# Stepwise mutation of a minibinder against a RelE/ParE family toxin

The binding site on this type II toxin-antitoxin system RelE/ParE family toxin, from a Chloroflexota bacterium, poses a problem of mixed chemistry. Aliphatic and aromatic side chains line its strands, with charged residues close by. A binder must cover the nonpolar surface without burying polar groups that have no partner. All structures and binding effects described here are computed, and none has been measured.

Target sequence: MIDLLAEMGGLLGAPYSRMVDREVRLYELRAGAHRVAYVRQQDGYLLLHAWRKRTRKADERELRRARARLAAARLD

Starting 75-residue minibinder: RSSLVLFLELIAELLVSMPGFEEFGREVFERFGDEARRESPELGEAFAEGLREFERSPDPIEAFRRFVRRARALQ

Computed backbone of the complex, before any changes:
């Protein structure tokens, strides 16, 4: 296990992870320029979409994709 | 030290059990493969080989963890 993961203790909390949609409890993990959108589950996490940050507009599109995937997963 | 490889290690540490990980994992290989090749030929090849092994594996999470270990070893 690397030193960064020892510091993570799971997910580090702010500023490395933040809730980006309170209604559905969608989180964004931030590691350098890389992003993953995820939600918590009973025994872990559901990882929805990963991307490299770009412009605000492009990043909003990536988050919309993550929200769509979350909605689909919760209907099943 | 590669920020992409550190990011992959973080993803691997979050994985416990995830139905549908095959789709997410394939996207990781596809979206970050060019970045990996730009970083080094060896890391680019690890992504290509990792994807091939991932696609044929009966246990996608375990295959992804093997790939991440391989990528880390190149650091």
């Amino acid at each position: 296990m690397i030193d960064l993961l020892a510091e993570m203790g799971g997910l580090l909390g702010a500023p490395y992870s933040r809730m980006v949609d309170r209604e559905v409890r969608l989180y964004e993990l931030r590691a350098g320029a890389h992003r993953v959108a995820y939600v918590r589950q009973q025994d872990g996490y559901l990882l929805l979409h990963a991307w490299r940050k770009r412009t605000r507009k492009a990043d909003e599109r990536e988050l919309r994709r993550a929200r769509a995937r979350l909605a689909a997963a919760r209907l099943d | 030290r590669s920020s992409l490889v550190l990011f992959l290690e973080l993803i691997a540490e979050l994985l416990v059990s995830m139905p549908g990980f095959e789709e997410f994992g394939r996207e990781v290989f596809e979206r970050f493969g060019d970045e990996a090749r730009r970083e080094s030929p060896e890391l680019g090849e690890a992504f290509a080989e990792g994807l091939r092994e991932f696609e044929r594996s009966p246990d996608p999470i375990e295959a992804f963890r093997r790939f991440v270990r391989r990528a880390r070893a190149l650091q």

The binder meets the target through its first two helices and the loop between them. Mutations always refer to the binder, and each step is compared with the parent sequence, the best design up to that point.

## 1. P19K

P19K is predicted to weaken binding. Both proline and lysine at this loop position only graze target L46. Elsewhere, binder E27 gains a hydrogen bond to target H49, while binder F7 loses contact with target A50. The local contacts do not explain the decline, and proline is retained.

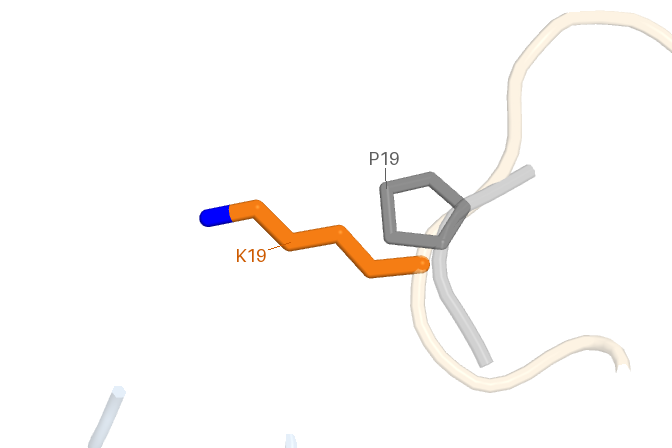
Close-up of P19K, with no target residue near enough to be drawn; in the close-ups the old side chain is gray, the new one orange and target residues blue. Throughout, dashed lines are the polar contacts of just the one model drawn; the text goes by what most predictions agree on, which may be fewer bonds.

## 2. F7L

With F7L, predicted affinity falls. The phenylalanine in helix 1 lies across target H34, R35, V36 and A50, whereas leucine reaches only A31 and H34. Binder S3 gains hydrogen bonds to the target backbone, but binder M18 and F24 lose some packing. Leucine is probably too small to replace the ring, and F7 stays.

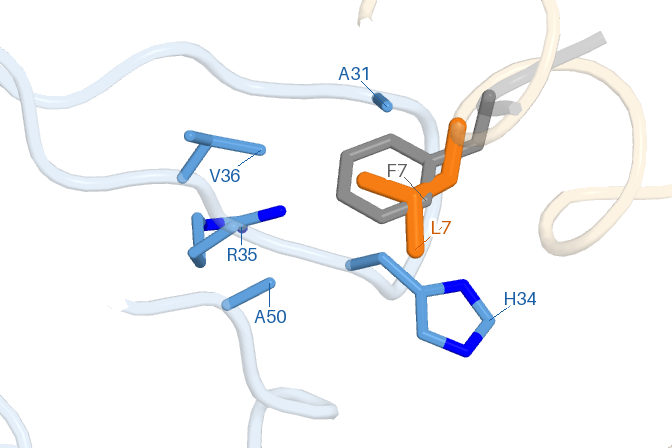
F7L beside target A31, H34, R35, V36 and A50.

## 3. L10F

L10F is predicted to impair binding severely. Leucine in helix 1 skims target L4 and A31, and phenylalanine makes equally marginal contact with target L29 and A31. The added bulk brings no firm packing, although these contacts do not account for so large a loss. The mutation is dropped.

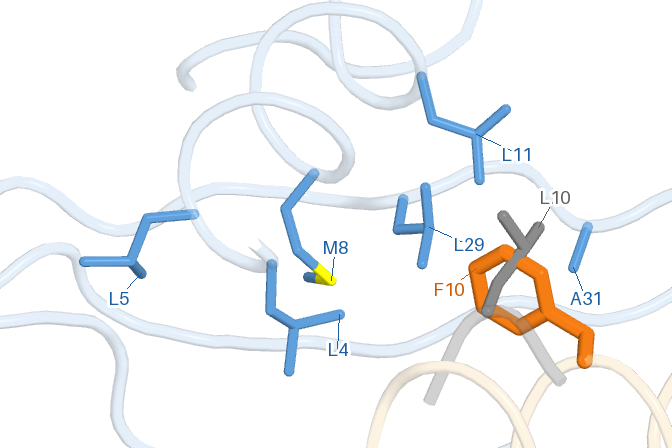
L10F with nearby target residues, including L4, L29 and A31.

## 4. F24Y

The modelled interaction gets much weaker with F24Y, and the variant cannot be placed reliably on the target. In the parent sequence, this helix 2 ring nestles among target V36, L47, L48, H49 and A50. Tyrosine adds only a hydroxyl, which plausibly finds neither room nor a hydrogen-bond partner in this largely nonpolar patch. F24 is kept.

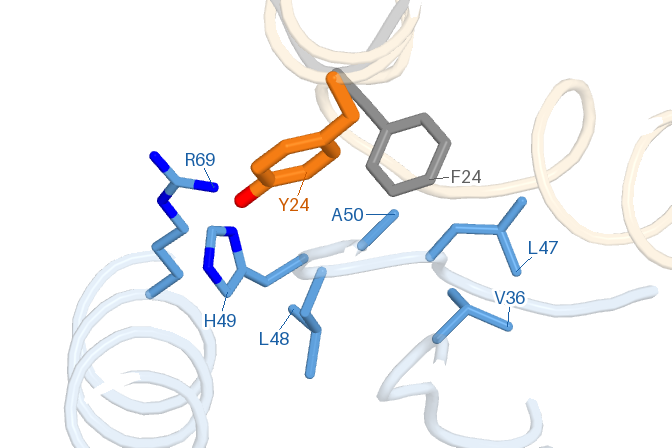
F24Y laid onto the earlier design's pose, with target V36, L47 to A50, and R69.

## 5. L14M

L14M is predicted to strengthen binding. Leucine at this loop position rests on target Y45, while methionine also reaches Y38 and L47. Its longer, flexible chain and polarizable sulfur probably fit better among the aromatic rings. Binder R1, S3 and L6 also gain contacts with target L11, L12 and M8, respectively. This variant becomes the parent sequence.

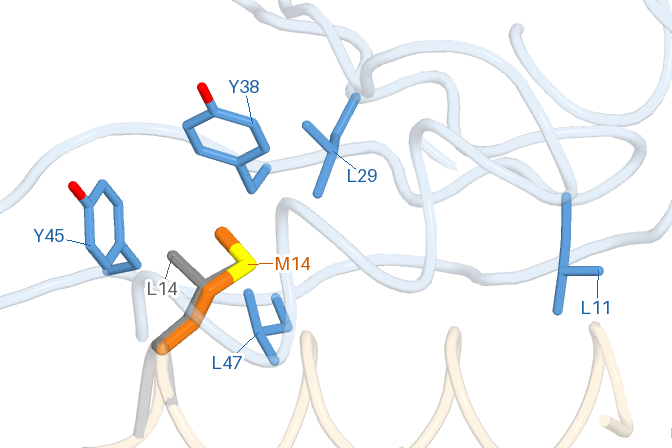
L14M with target residues including Y38, Y45 and L47.

## 6. E13R and E27R

Together, E13R and E27R lower predicted affinity. In helix 1, position 13 trades contact with target M1 and L4 for M8. In helix 2, E27 forms a salt bridge with target R69, and arginine instead sets one positive charge against another. Repulsion is a likely contributor, but the two effects cannot be separated. Neither mutation is adopted.

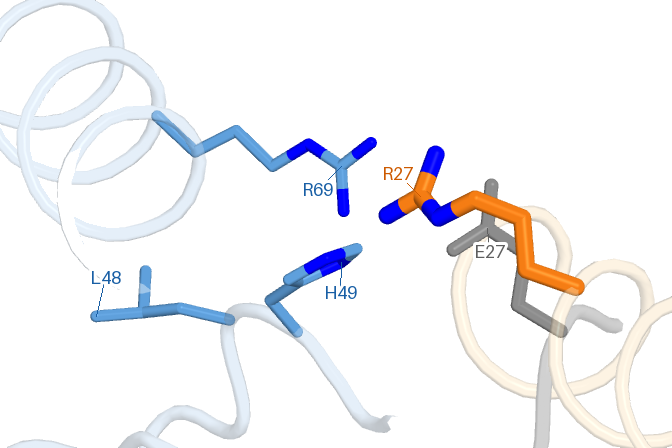
E27R near target L48, H49 and R69.

## 7. L4V and L15M

Binding is predicted to weaken sharply with L4V and L15M. Binder L4 in helix 1 leans on target H34, and binder L15 in the loop on target L47; both replacements nearly lose touch with these partners. Contacts around helix 1 also shift. Looser packing at either position could be responsible, and both mutations are discarded.

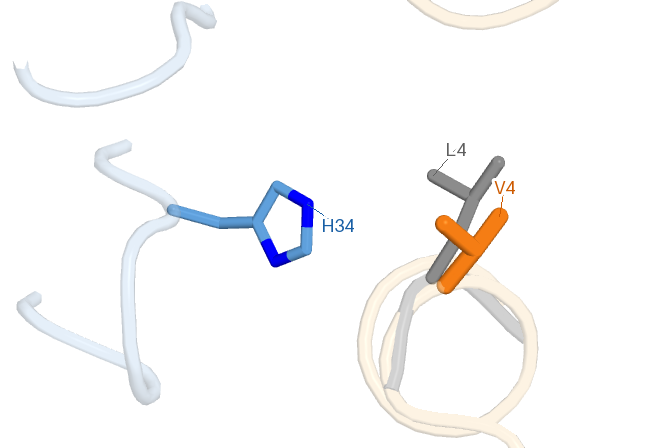
L4V next to target H34.

## 8. L10V and F32M

The pair L10V and F32M greatly weakens the modelled interaction and leaves no trustworthy pose. In the current parent sequence, L10 contacts target M8 and L29, and F32 in helix 2 sits against target H34, A50 and W51. Shortening one side chain and removing the other's ring could each cost packing, but neither is tested alone. The parent sequence stands.

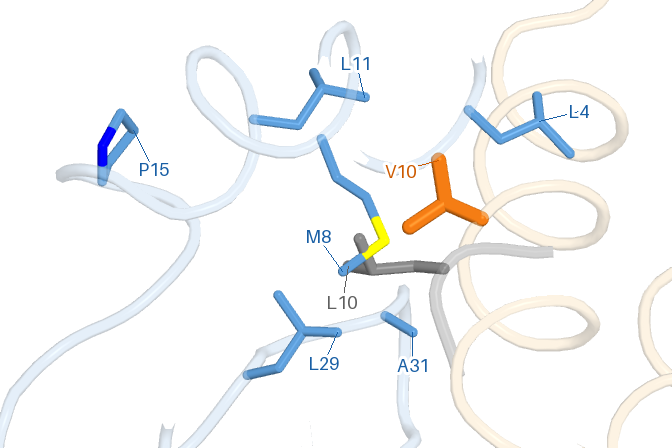
L10V among target residues including M8, P15 and L29.

## 9. L4R and F32W

Predicted affinity falls steeply for L4R with F32W, and the binding geometry is uncertain. Binder L4 and F32 both touch target H34 in the parent sequence. Arginine brings charge to a nonpolar contact, and tryptophan may crowd target A50 and W51. Either explanation is tentative, and neither mutation is kept.

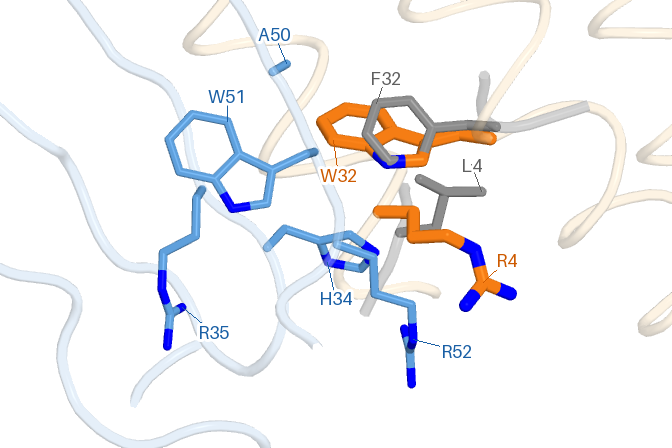
L4R and F32W laid onto the earlier design's pose, with target H34, R35, A50, W51 and R52.

## 10. L15P and M18K

Combining L15P and M18K is predicted to improve binding. Loop position 15 gives up target L47 to lie against Y45, with which it forms a backbone-to-backbone hydrogen bond. Position 18 loses its packing with target L46 and L47, and lysine merely brushes D43. Binder L10, I11 and V16 gain contacts with target P15, V36 and L47, respectively, while those gained by binder R1, S3 and L6 in step 5 disappear.

Proline may hold the loop in a shape suited to pairing with the target strand, although this step alone cannot assign credit. Both mutations enter the parent sequence.

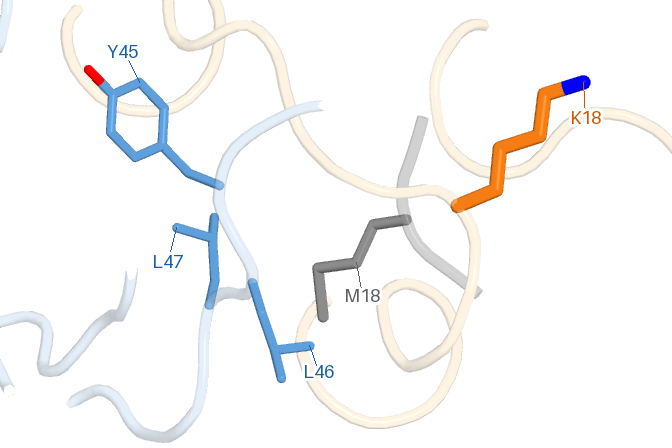
M18K beside target Y45, L46 and L47.

## 11. P15L

The reversion P15L, with K18 left in place, is predicted to impair binding severely. Leucine returns to target L47, and the backbone hydrogen bond to Y45 is lost. Binder V16 leaves target L47, and binder S17 loses hydrogen bonds to target Q41 and D43. New contacts from helix 2 do not compensate. This isolates the proline as important in the present loop, probably because it organizes its neighbours, and it is retained.

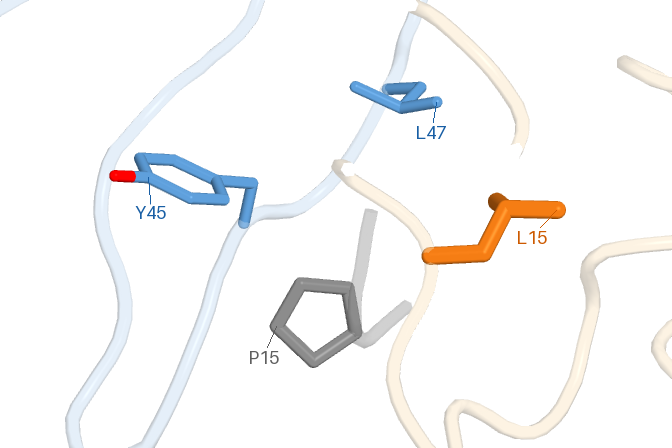
P15L with target Y45 and L47.

## 12. P19F

P19F leaves predicted affinity essentially unchanged. Proline has only glancing contact with target D43 and L46, while phenylalanine settles against L46 and A73. Binder S17, however, loses hydrogen bonds to target Q41 and the G44 backbone. The gain and loss may cancel, and the mutation is not carried forward.

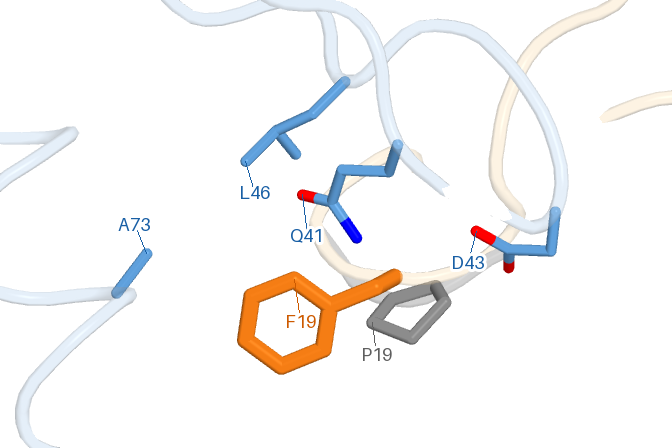
P19F near target Q41, D43, L46 and A73.

## 13. S3F

The modelled interaction is about as strong with S3F as without it. Serine, near the start of helix 1, hardly reaches target H34; phenylalanine contacts target L11 and L12. Binder L6 gains packing too, but binder M14 loses target Y38. Extra nonpolar contact at this edge appears to bring no net benefit, so serine stays.

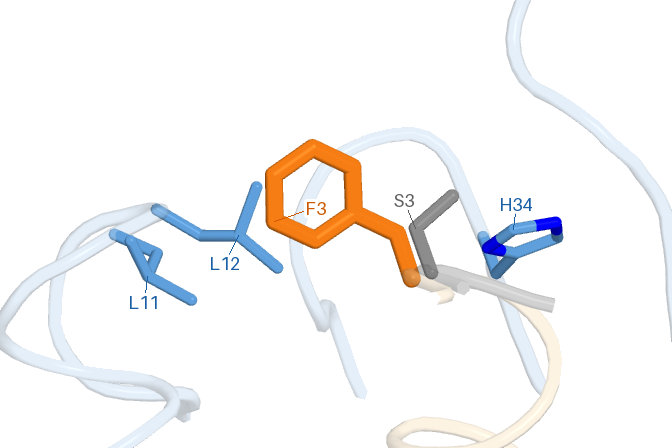
S3F with target L11, L12 and H34.

## 14. P19Y and E35S

P19Y with E35S has little effect on predicted binding. Tyrosine in the loop lies against target D43. In helix 2, serine gives up the glutamate's hydrogen bond to target H34 and salt bridge with R52, and finds no lasting partner. Those polar contacts may be worth little, although tyrosine or packing gained by helix 1 could mask their loss. The parent sequence is unchanged.

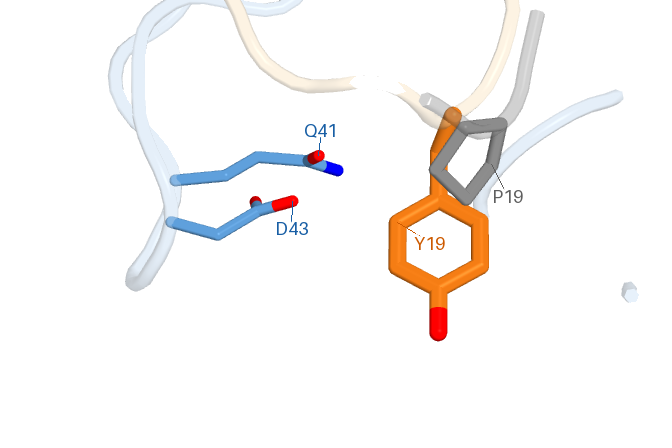
P19Y beside target Q41 and D43.

## 15. P15T and F24Y

P15T and F24Y together are predicted to weaken binding greatly, and no dependable pose emerges. They replace the loop proline that pairs with target Y45 and the helix 2 ring that covers target V36 and L47 to A50. Because F24Y alone has a similar effect in step 4, little can be inferred about threonine. Both are set aside.

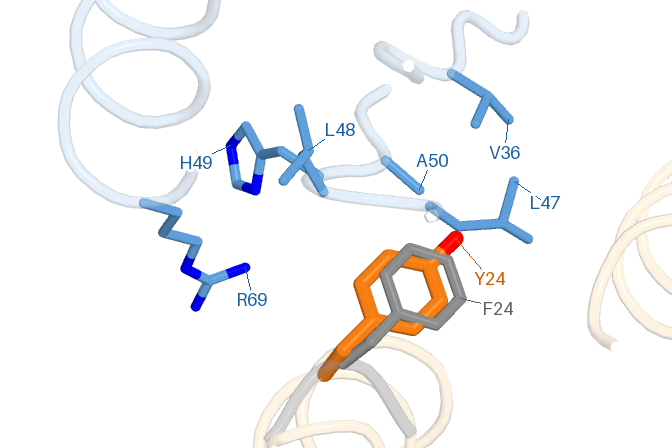
F24Y among target V36, L47 to A50, and R69.

## 16. F7N

Predicted affinity falls with F7N. Like leucine in step 2, asparagine touches target A31 and H34 but loses R35 and V36, and new hydrogen bonds from binder S3 again fail to compensate. That a nonpolar and a polar replacement behave alike suggests that the ring's size and shape matter here. F7 remains.

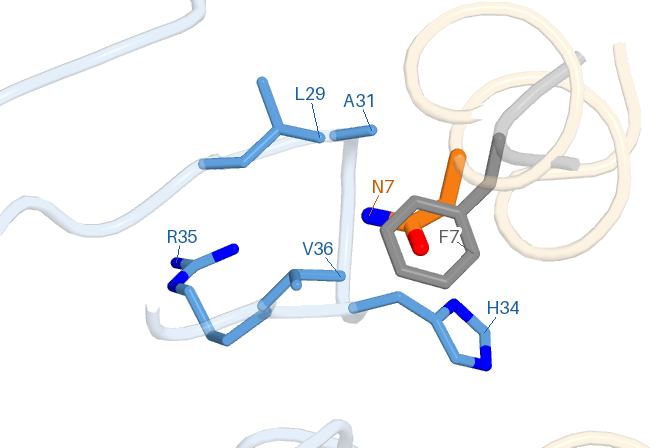
F7N with target L29, A31, H34, R35 and V36.

## 17. I11L

I11L makes no appreciable difference to predicted binding. Both isomers contact target V36 from helix 1, suggesting that the branching pattern matters little. Binder F7 regains target A50, while binder F21 loses target L47 and binder E27 loses its hydrogen bond to the A50 backbone. Isoleucine is kept.

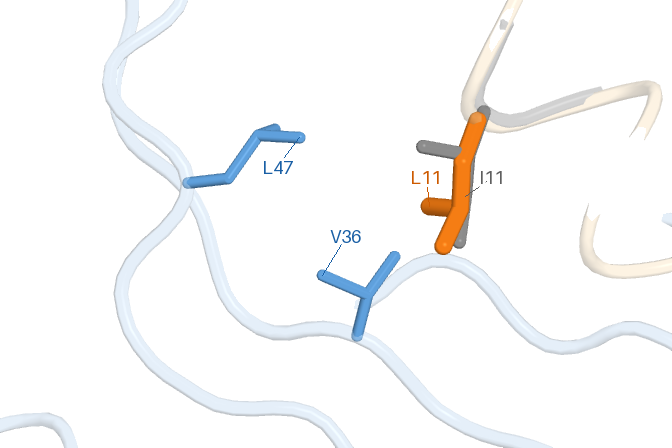
I11L near target V36 and L47.

## The resulting design

The best design is the one from step 10, carrying L14M, L15P and M18K. It is predicted to bind much more strongly than the starting design, and its interface is modelled with confidence.

Final sequence: RSSLVLFLELIAEMPVSKPGFEEFGREVFERFGDEARRESPELGEAFAEGLREFERSPDPIEAFRRFVRRARALQ

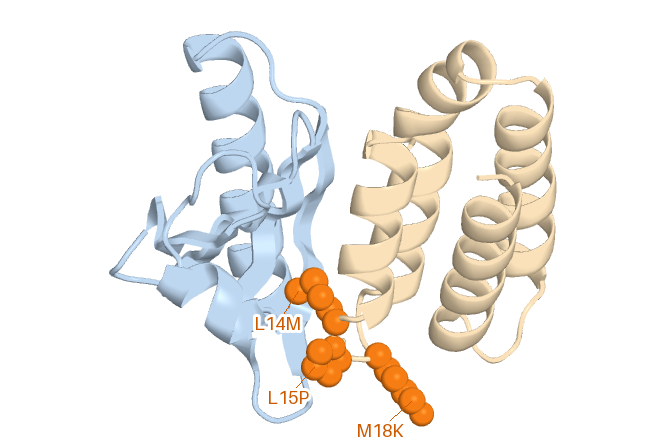
The whole final complex, with the target pale blue, the binder pale orange and side chains that differ from the start as orange spheres.

## What the predictions favor

The predictions favor phenylalanines against the target's strands: binder F24 on target V36 and L47 to A50, and binder F7 on target H34 to V36. A hydroxyl at position 24, or leucine or asparagine at position 7, is best avoided. Binder F32 and L4 flank target H34 and are reasonable to keep, though they are changed only in paired mutations. Position 10 favors leucine over phenylalanine, and position 11 accepts isoleucine or leucine.

In the binder loop, the models favor methionine at position 14, reaching target Y38, Y45 and L47, followed by proline at position 15. Together with binder S17, the proline hydrogen bonds to the backbone of target Y45. No benefit is established for K18 itself.

At the charged rim, an acidic residue at binder position 27 complements target R69, and arginine there is suspect. Binder R31 pairs with target E62 but is untested, while the salt bridge from binder E35 may be dispensable. Aromatic residues at binder positions 3 and 19 add contact without raising predicted affinity, and lysine at position 19 is disfavored in the starting loop. Overall, the predictions favor closely fitted nonpolar side chains and a loop that pairs with the target strand over added bulk at the edges.